Changing a nanobody against a fungal DRBM domain protein

The target is a DRBM domain-containing protein from Omphalotaceae: MNPILPSPLISTISLSMDEFVHALNNLAQSRHLTVYYSDTHTGTQHAGVWLSIVYINGVEHGRGTGTSRKDAHAAAAKEALRVLELV

The starting nanobody, numbered sequentially along its chain like the target, is: EVQLVESGGGLVQPGGSLRLSCTTSTSLFNLEKIGWYRQAPGKQRELVASIIVESLILYADSMKGRFTISRDNARNTVFLEMNNLTTEDTAVYYCNAKSVSPSLLVYKYWGQGTQVTVSS

Structure prediction before any mutation:
Amino acid sequence: MNPILPSPLISTISLSMDEFVHALNNLAQSRHLTVYYSDTHTGTQHAGVWLSIVYINGVEHGRGTGTSRKDAHAAAAKEALRVLELV
Amino acid sequence: EVQLVESGGGLVQPGGSLRLSCTTSTSLFNLEKIGWYRQAPGKQRELVASIIVESLILYADSMKGRFTISRDNARNTVFLEMNNLTTEDTAVYYCNAKSVSPSLLVYKYWGQGTQVTVSS
Repeated sequence: MNPILPSPLISTISLSMDEFVHALNNLAQSRHLTVYYSDTHTGTQHAGVWLSIVYINGVEHGRGTGTSRKDAHAAAAKEALRVLELV
Repeated sequence: EVQLVESGGGLVQPGGSLRLSCTTSTSLFNLEKIGWYRQAPGKQRELVASIIVESLILYADSMKGRFTISRDNARNTVFLEMNNLTTEDTAVYYCNAKSVSPSLLVYKYWGQGTQVTVSS
């Protein structure tokens, strides 16, 4: 609702889609893993869907879809973290 | 072998507050996930809260707004601050951690648990 809410919102931090990509990047940096996304768009420019597949060290770890590349990336990253049993 | 030692459990009245601590035998930076599970009598063990890769925080939906997880990297300690407790929060609370090797193997560690009893 309000983007500049007081401290209580911070104390109940919930997952956002952007945080999944950031978390996967942090893991990759700390453990020297290679992360790569393969993005594909299907449908018309105005009504299409993005598919993202994320690979860690060359192995698929998740895929996700979204109406934007950013949302598809986040969905793929979330699935990868789930496969690694972190989420 | 990573060791996790919980403390801070006890008896508390409904509406009360309690802070649990989990001290680890390794740097918290070596643990990709650390947090708390609980198990009430006759129920399955369930997630309470966790910190993932030092920043991503998960709470079970029923704990949102009442519980806060935090960490002290210098003391290798993770805290669970519990407020507005009810009898439904009575359980053994377990510290749990996971590490991920560079070869993507996942290692899991559990503490012995600390009892929290909420009773009037």

Every structure and binding outcome described here is computed, not measured.

With I52M/L56R/Y59H/S99Y, predicted affinity falls below that of the baseline, the best design so far and at this point the starting one. In the binder's CDR2 loop, Leu56 lies against target Leu15, Phe20 and Ala23, while its replacement, arginine, finds no lasting partner. Met52 keeps target Leu86 but loses Val87. Although Tyr99 now rests on target Arg31, the binder shifts and its Lys98 loses a salt bridge to target Glu85. Putting a charge on a hydrophobic patch is one plausible cause.

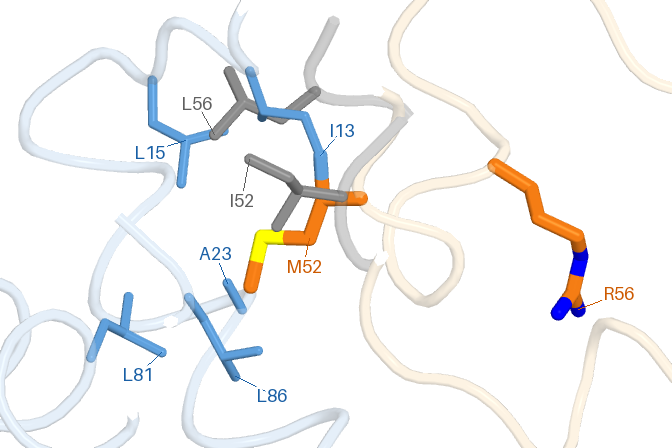
Close-up of L56R and I52M near target Leu15, Ala23 and Leu86, with the old binder laid onto the new pose, old side chains gray, new ones orange and target residues blue. Only one of the repeated predictions is pictured each time, with dashes for its possible hydrogen bonds; the text counts only contacts that most of the models share.

If L56V/V106W is tested, it should come out far behind the baseline. No reliable binding position emerges, so only the old contacts offer clues. Valine may be too short to cover leucine's patch, and tryptophan adds bulk where CDR3 only grazes target Leu84 and Glu85.

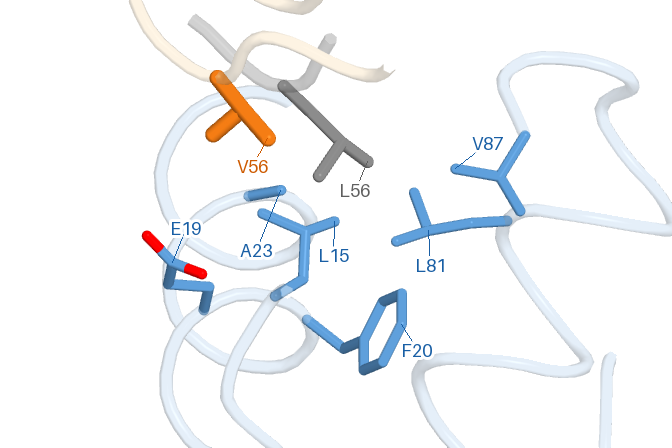
Close-up of L56V with target Leu15, Phe20 and Ala23.

The N30K/K33W/V53Q/V100Y variant is predicted to be a much weaker binder than the baseline, and its placement is uncertain. Originally, binder Asn30 and Val100 make backbone hydrogen bonds with target Arg31, Lys33 and Val100 touch target Leu86, and Val53 sits on a target helix at Ala23, Asn26 and Leu27. Two large rings may crowd Leu86, but no single change can be blamed.

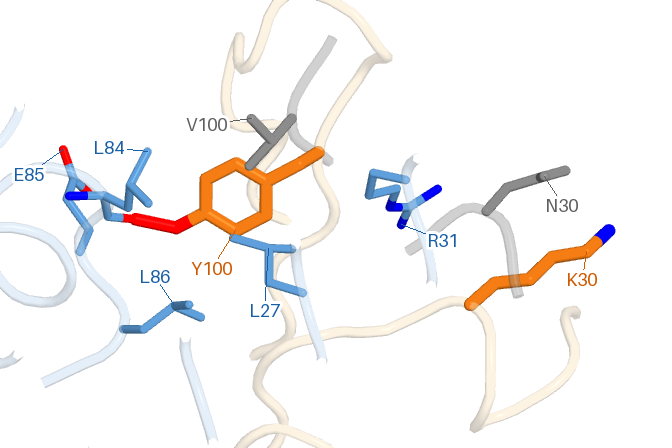
Close-up of V100Y and N30K with target Arg31, Leu84 and Leu86.

Altering the binder by N30K/E32R/I57Y/L58S greatly loosens its modelled grip and leaves no trustworthy complex. In the baseline, CDR1 Glu32 forms a salt bridge with target Arg31 and leans on Leu27 and Leu86. Two new positive charges near that arginine probably replace attraction with repulsion, while serine removes the hydrophobic side chain that meets target Val87.

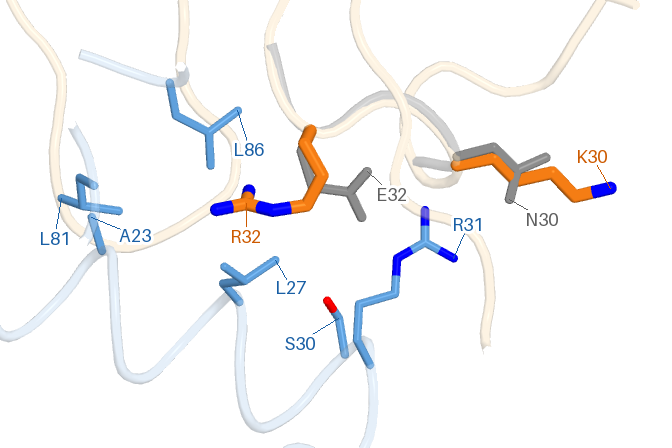
Close-up of E32R and N30K near target Leu27, Arg31 and Leu86, with the variant laid onto the earlier design's pose.

The computed interaction of the E32G/K33I variant loses much of the baseline's strength. Glycine can supply neither the salt bridge nor the packing of Glu32, and isoleucine lacks the side-chain donor that lets Lys33 hydrogen bond to the backbone of target Leu86. The binder cannot be placed with confidence, so these remain inferences.

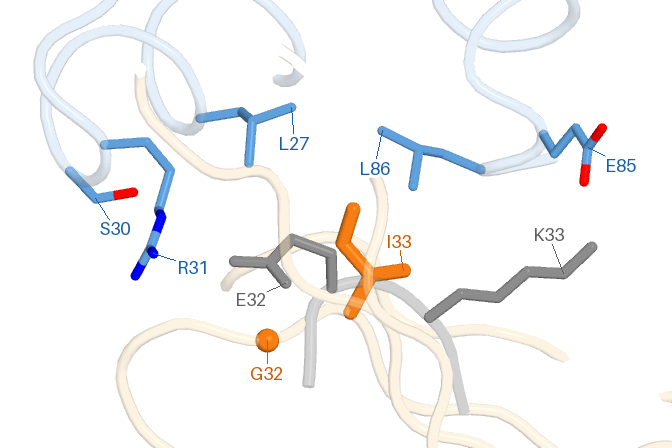
Close-up of E32G and K33I with target Leu27, Arg31 and Leu86.

Predicted affinity after V53W/L56F/Y59L/L104I turns out much lower, with no dependable model of the complex. Binder Val53 and Leu56 already lie against the target helix, where aromatic rings may not fit. Isoleucine also reshapes CDR3 Leu104, which rests on target Leu33 and Ile56.

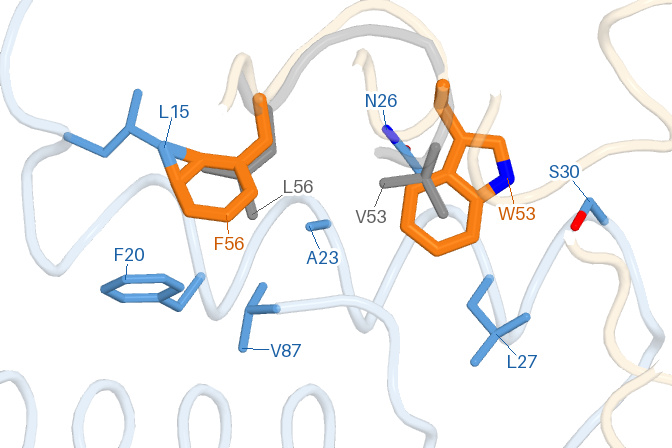
Close-up of L56F and V53W with target Phe20, Ala23, Asn26 and Leu27.

For L56N/P102I, predicted affinity is down. Asparagine is close to leucine in size but polar, and it holds no stable contact with the target. The binder moves, separating its Ile52 from target Val87 and its Val53 from Ala23. Ile102, like the proline before it, only brushes the target, so the lost hydrophobic contact at 56 is the likelier explanation.

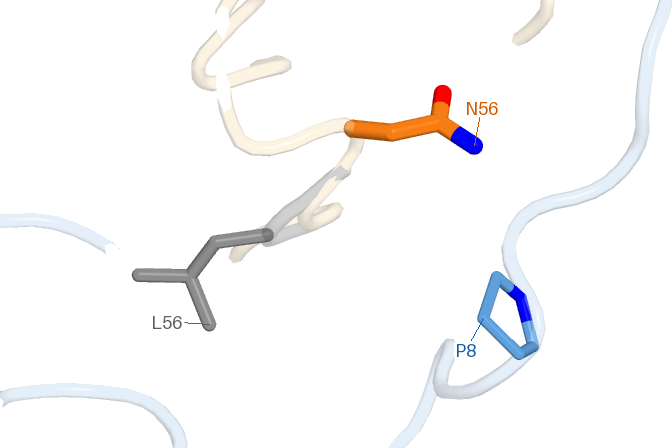
Close-up of L56N near target Pro8, with the old binder laid onto the new pose.

In a test, E32Q/K33I would be expected to trail the baseline. Its position on the target is uncertain, though the setback is smaller than with E32G/K33I, which differs only at 32. Glutamine may preserve some of glutamate's packing, yet it has no charge to pair with target Arg31.

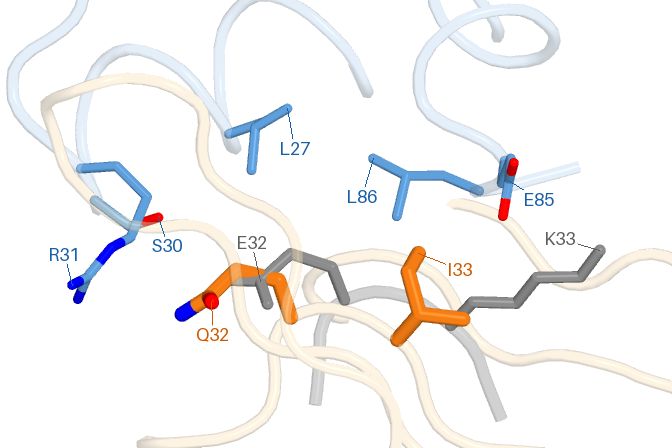
Close-up of E32Q and K33I with target Leu27, Arg31 and Leu86.

A binder carrying N30D/L104P is predicted to be weaker than the baseline and has no well-defined placement. Aspartate might seem to suit target Arg31, but the existing link from Asn30 is a backbone hydrogen bond. Proline, meanwhile, constrains CDR3 and removes the leucine that reaches target Leu33 and Ile56.

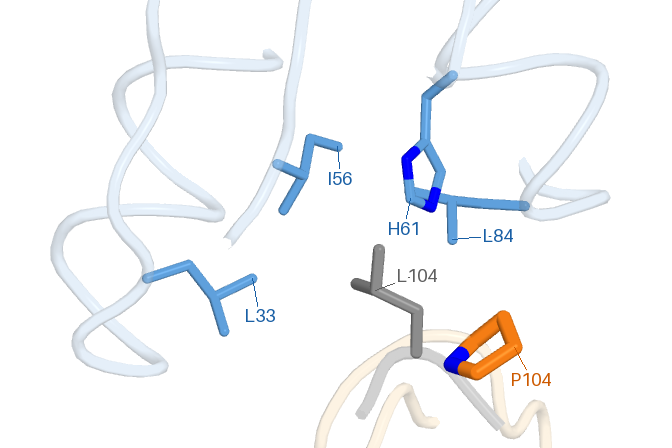
Close-up of L104P with target Leu33 and Ile56.

The changes I52F/L56V loosen the predicted hold on the target. Phe52 reaches further than isoleucine, adding target Ala23 and Leu81 to Leu86 and Val87. However, Val56 only skims target Leu15, the binder shifts, and the salt bridge from its Lys98 to target Glu85 disappears. Extra contacts at one position need not improve the whole interface.

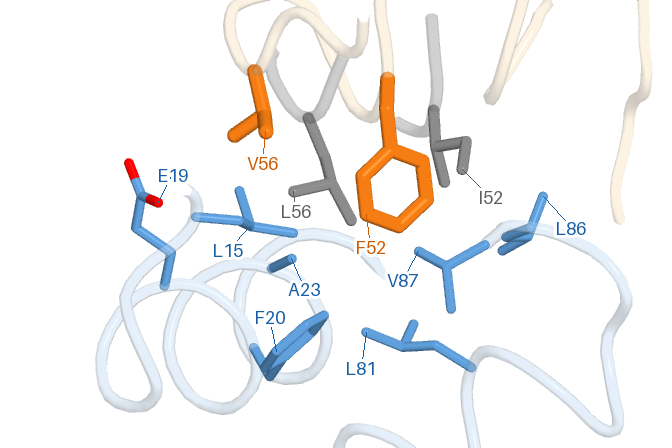
Close-up of I52F and L56V with target Leu15, Ala23, Leu81, Leu86 and Val87.

The modelled interaction of K33R/V100I keeps about the strength of the baseline, which stays in place. Both changes are conservative. Arg33 retains the packing and backbone hydrogen bond with target Leu86, and Ile100 retains valine's contacts with target Arg31 and Leu86. The binder moves, and its Lys98 stops packing against target Glu85, without a clear net cost.

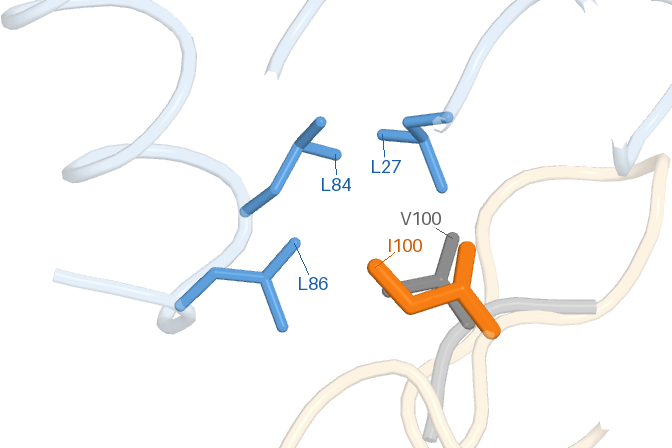
Close-up of V100I with target Leu27, Leu84 and Leu86.

Following I52M/Y59R/P102V/K108Y, computed affinity is much lower and the complex is unresolved. Tyrosine cannot reproduce the salt bridge between binder Lys108 and target Glu85, and methionine changes the fit against target Leu86 and Val87. The original residues at 59 and 102 make only glancing contact, so their part is unclear.

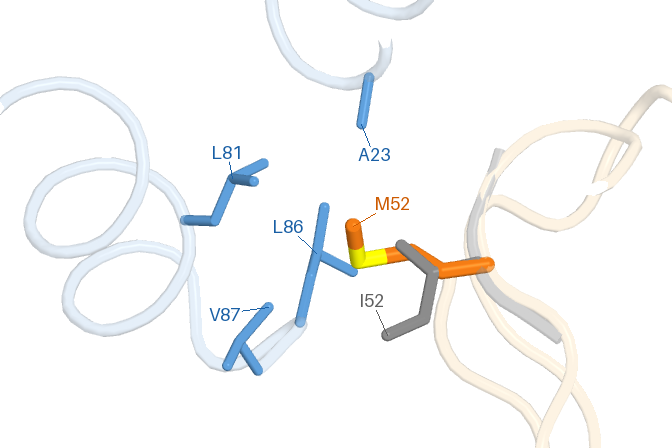
Close-up of I52M near target Leu86 and Val87, with the variant laid onto the earlier design's pose.

With I52M/S55L, predicted affinity drops, and the binder again lacks a reliable position. Its Ser55 sits at the edge of target His22 and Asn26, polar neighbors that may offer leucine little. Methionine at 52 has now appeared in three setbacks, though always alongside other changes.

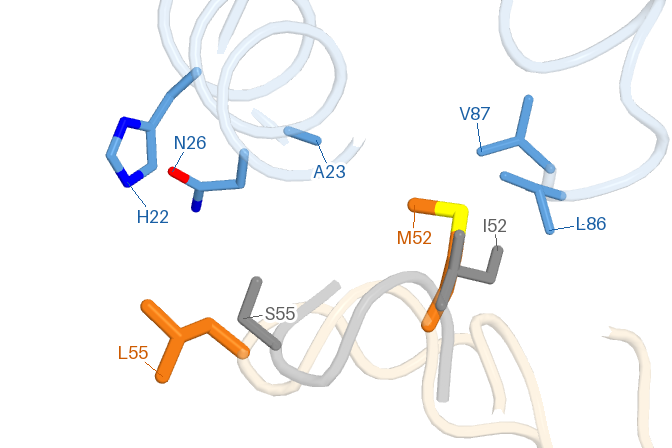
Close-up of I52M and S55L with target His22, Asn26, Leu86 and Val87.

If I57F/K98R/V100Y/L104M is tried, it should fall well behind the baseline. Binder Lys98 engages target Glu85 through packing, a salt bridge and a hydrogen bond to its backbone, and arginine keeps the charge but alters the geometry. Tyr100 adds bulk beside target Leu86, and Met104 replaces a packed leucine. Without a credible complex, their effects cannot be separated.

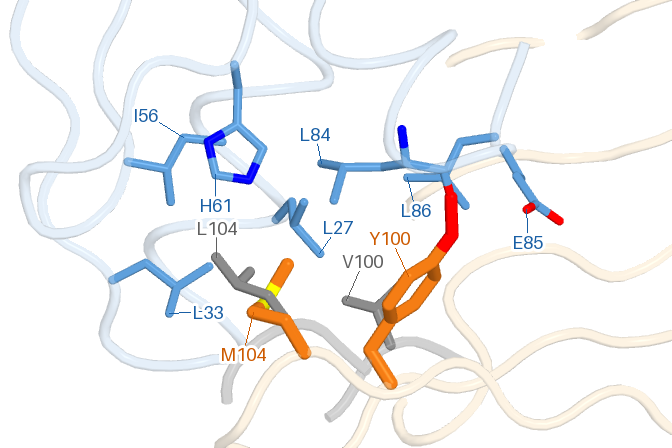
Close-up of V100Y and L104M with target Leu33, Ile56, Glu85 and Leu86.

The I52V/S55T/P102R/S103G variant is predicted to be a stronger binder and becomes the baseline. The contacts do not explain why. Val52 keeps target Leu86 but gives up Val87, Thr55 remains peripheral, and Gly103 has no regular partner. Arg102 lightly touches target Arg31, His32, Leu33 and Asn57. Replacing proline and adding glycine may let CDR3 settle more comfortably, but the credit belongs to the set.

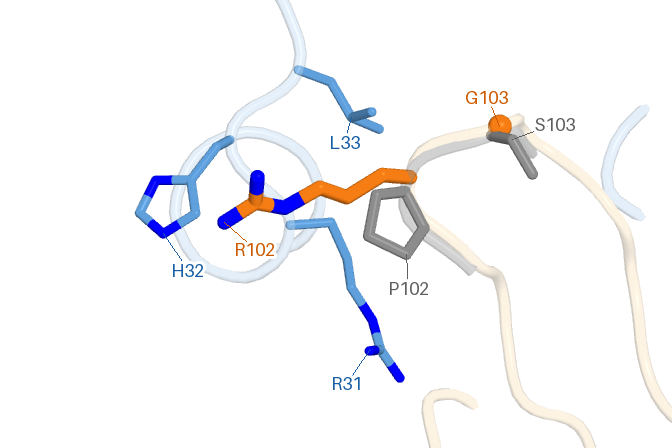
Close-up of P102R and S103G with target Arg31, His32 and Leu33.

Altering this new baseline by K33Y/V100Y sharply loosens its predicted grip. Tyr100 gains packing and a backbone hydrogen bond at target Leu84, while Tyr33 touches target Leu86 without lysine's hydrogen bond. The binder shifts, its Glu32 leaves Leu86, and its Lys98 loses both packing and salt bridge with target Glu85. The two rings may be accommodated at their neighbors' expense.

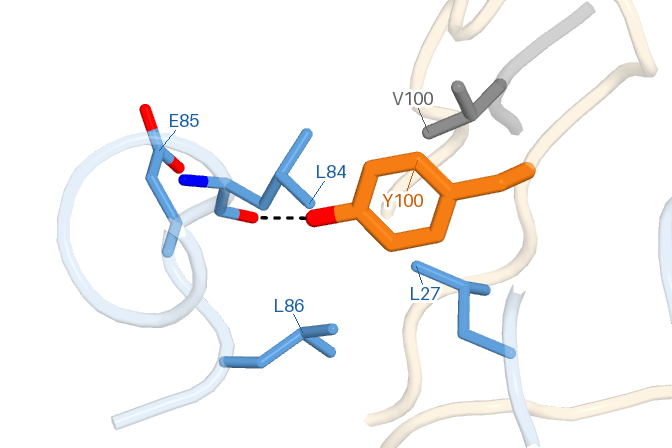
Close-up of V100Y with target Leu84, Glu85 and Leu86.

The computed interaction of E32D/K33R gains strength, and this pair is carried into the baseline. Asp32 preserves the salt bridge to target Arg31 and the packing on Leu27 and Leu86, while Arg33 preserves lysine's contacts. Elsewhere, binder Phe29 gains a backbone hydrogen bond to target Arg31, Leu56 firms up against Ala23, and Lys64 meets Ser11. The shorter acid may seat CDR1 better, although it is never tried alone.

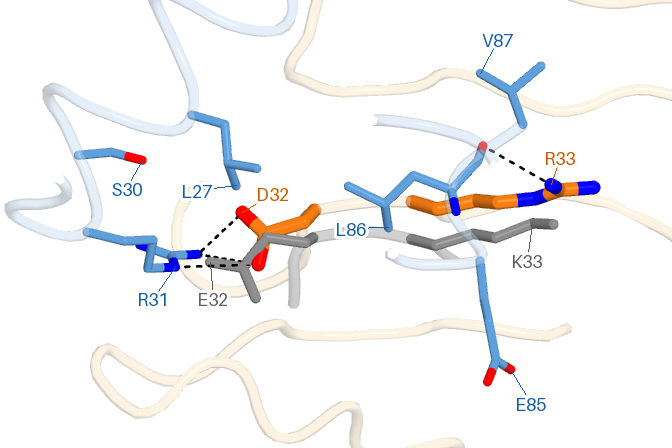
Close-up of E32D and K33R with target Leu27, Arg31 and Leu86.

Predicted affinity after V53A/S99N turns out lower. Ala53 still touches target Ala23 and makes a backbone hydrogen bond with Asn26, but loses valine's packing on Asn26 and Leu27. Asn99 only grazes target Arg31. Binder Val100 picks up target Leu84, while the recent contacts from Phe29 and Lys64 vanish. Alanine probably covers too little of the helix.

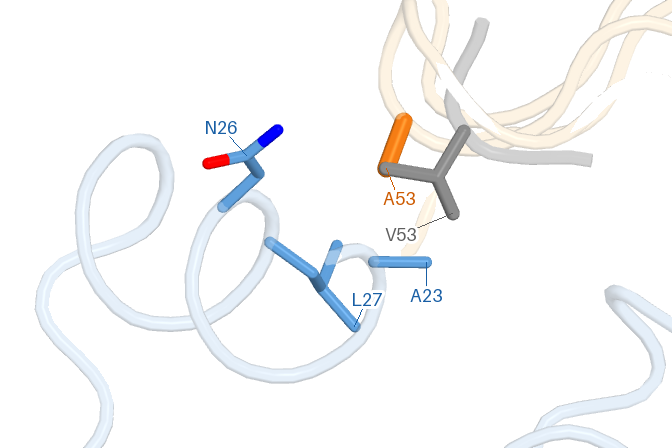
Close-up of V53A with target Ala23, Asn26 and Leu27.

For R33F/S101T, predicted affinity is up, and both changes are kept. Phe33 gives up the hydrogen bond to the backbone of target Leu86 but still packs against that residue, a good chemical match for a nonpolar ring. Thr101 only brushes target Leu33. Binder Leu56 trades target Leu15 for Glu19, and Lys64 leaves target Ser11. The hydrogen bond therefore appears dispensable here, and the earlier setbacks with rings at 33 may owe much to V100Y, which accompanied both.

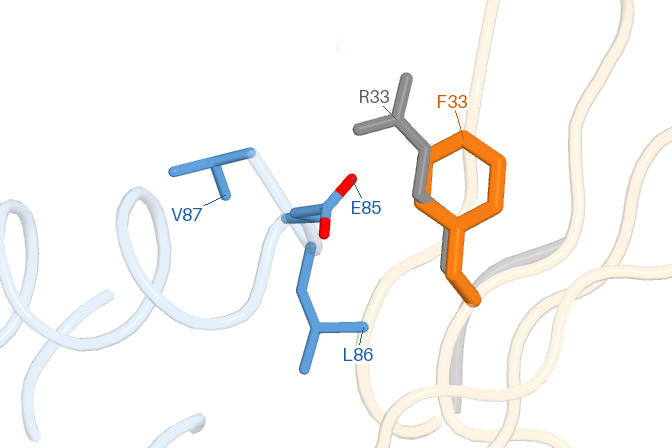
Close-up of R33F with target Glu85, Leu86 and Val87.

This variant is the best overall, with a confidently modelled interface and predicted binding far better than at the start. It carries E32D/K33F/I52V/S55T/S101T/P102R/S103G.

Its sequence is: EVQLVESGGGLVQPGGSLRLSCTTSTSLFNLDFIGWYRQAPGKQRELVASIVVETLILYADSMKGRFTISRDNARNTVFLEMNNLTTEDTAVYYCNAKSVTRGLLVYKYWGQGTQVTVSS

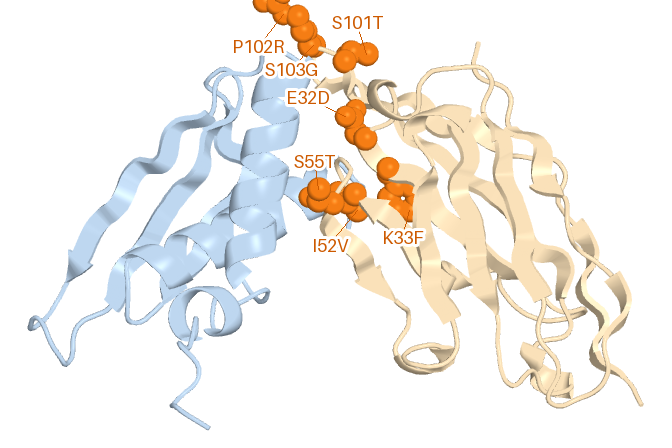
The whole final complex, with the target pale blue, the binder pale orange and side chains that differ from the start shown as orange spheres.

The predictions favor a binder that covers the target helix from Glu19 to Arg31 together with the chain's end at Glu85, Leu86 and Val87. Target Leu86 is the hub, surrounded by binder Asp32, Phe33, Val52 and Val100. Compact branched side chains suit 52 and 100, and phenylalanine fits at 33. Along the helix, the favored residues are valine at binder 53 and leucine at 56. Binder Leu58 covers target Val87, and Leu104 covers target Leu33, Ile56 and Asn57.

Around this hydrophobic core, the predictions favor an acid at binder 32 to pair with target Arg31, supported by backbone hydrogen bonds from Phe29 and Asn30. Lysines at 98 and 108 suit target Glu85. In the final model, binder Arg102 also packs against target His32 and forms a backbone hydrogen bond with Asn57.

The predictions disfavor removing the negative charge at 32, replacing Leu56 or Leu104, shrinking or enlarging Val53, and placing methionine or phenylalanine at 52 or tyrosine at 100. Because every variant combines changes, these are recurring patterns and not isolated effects. They suggest keeping the hydrophobic fit and the charge pairs intact, and judging any new contact by what it displaces.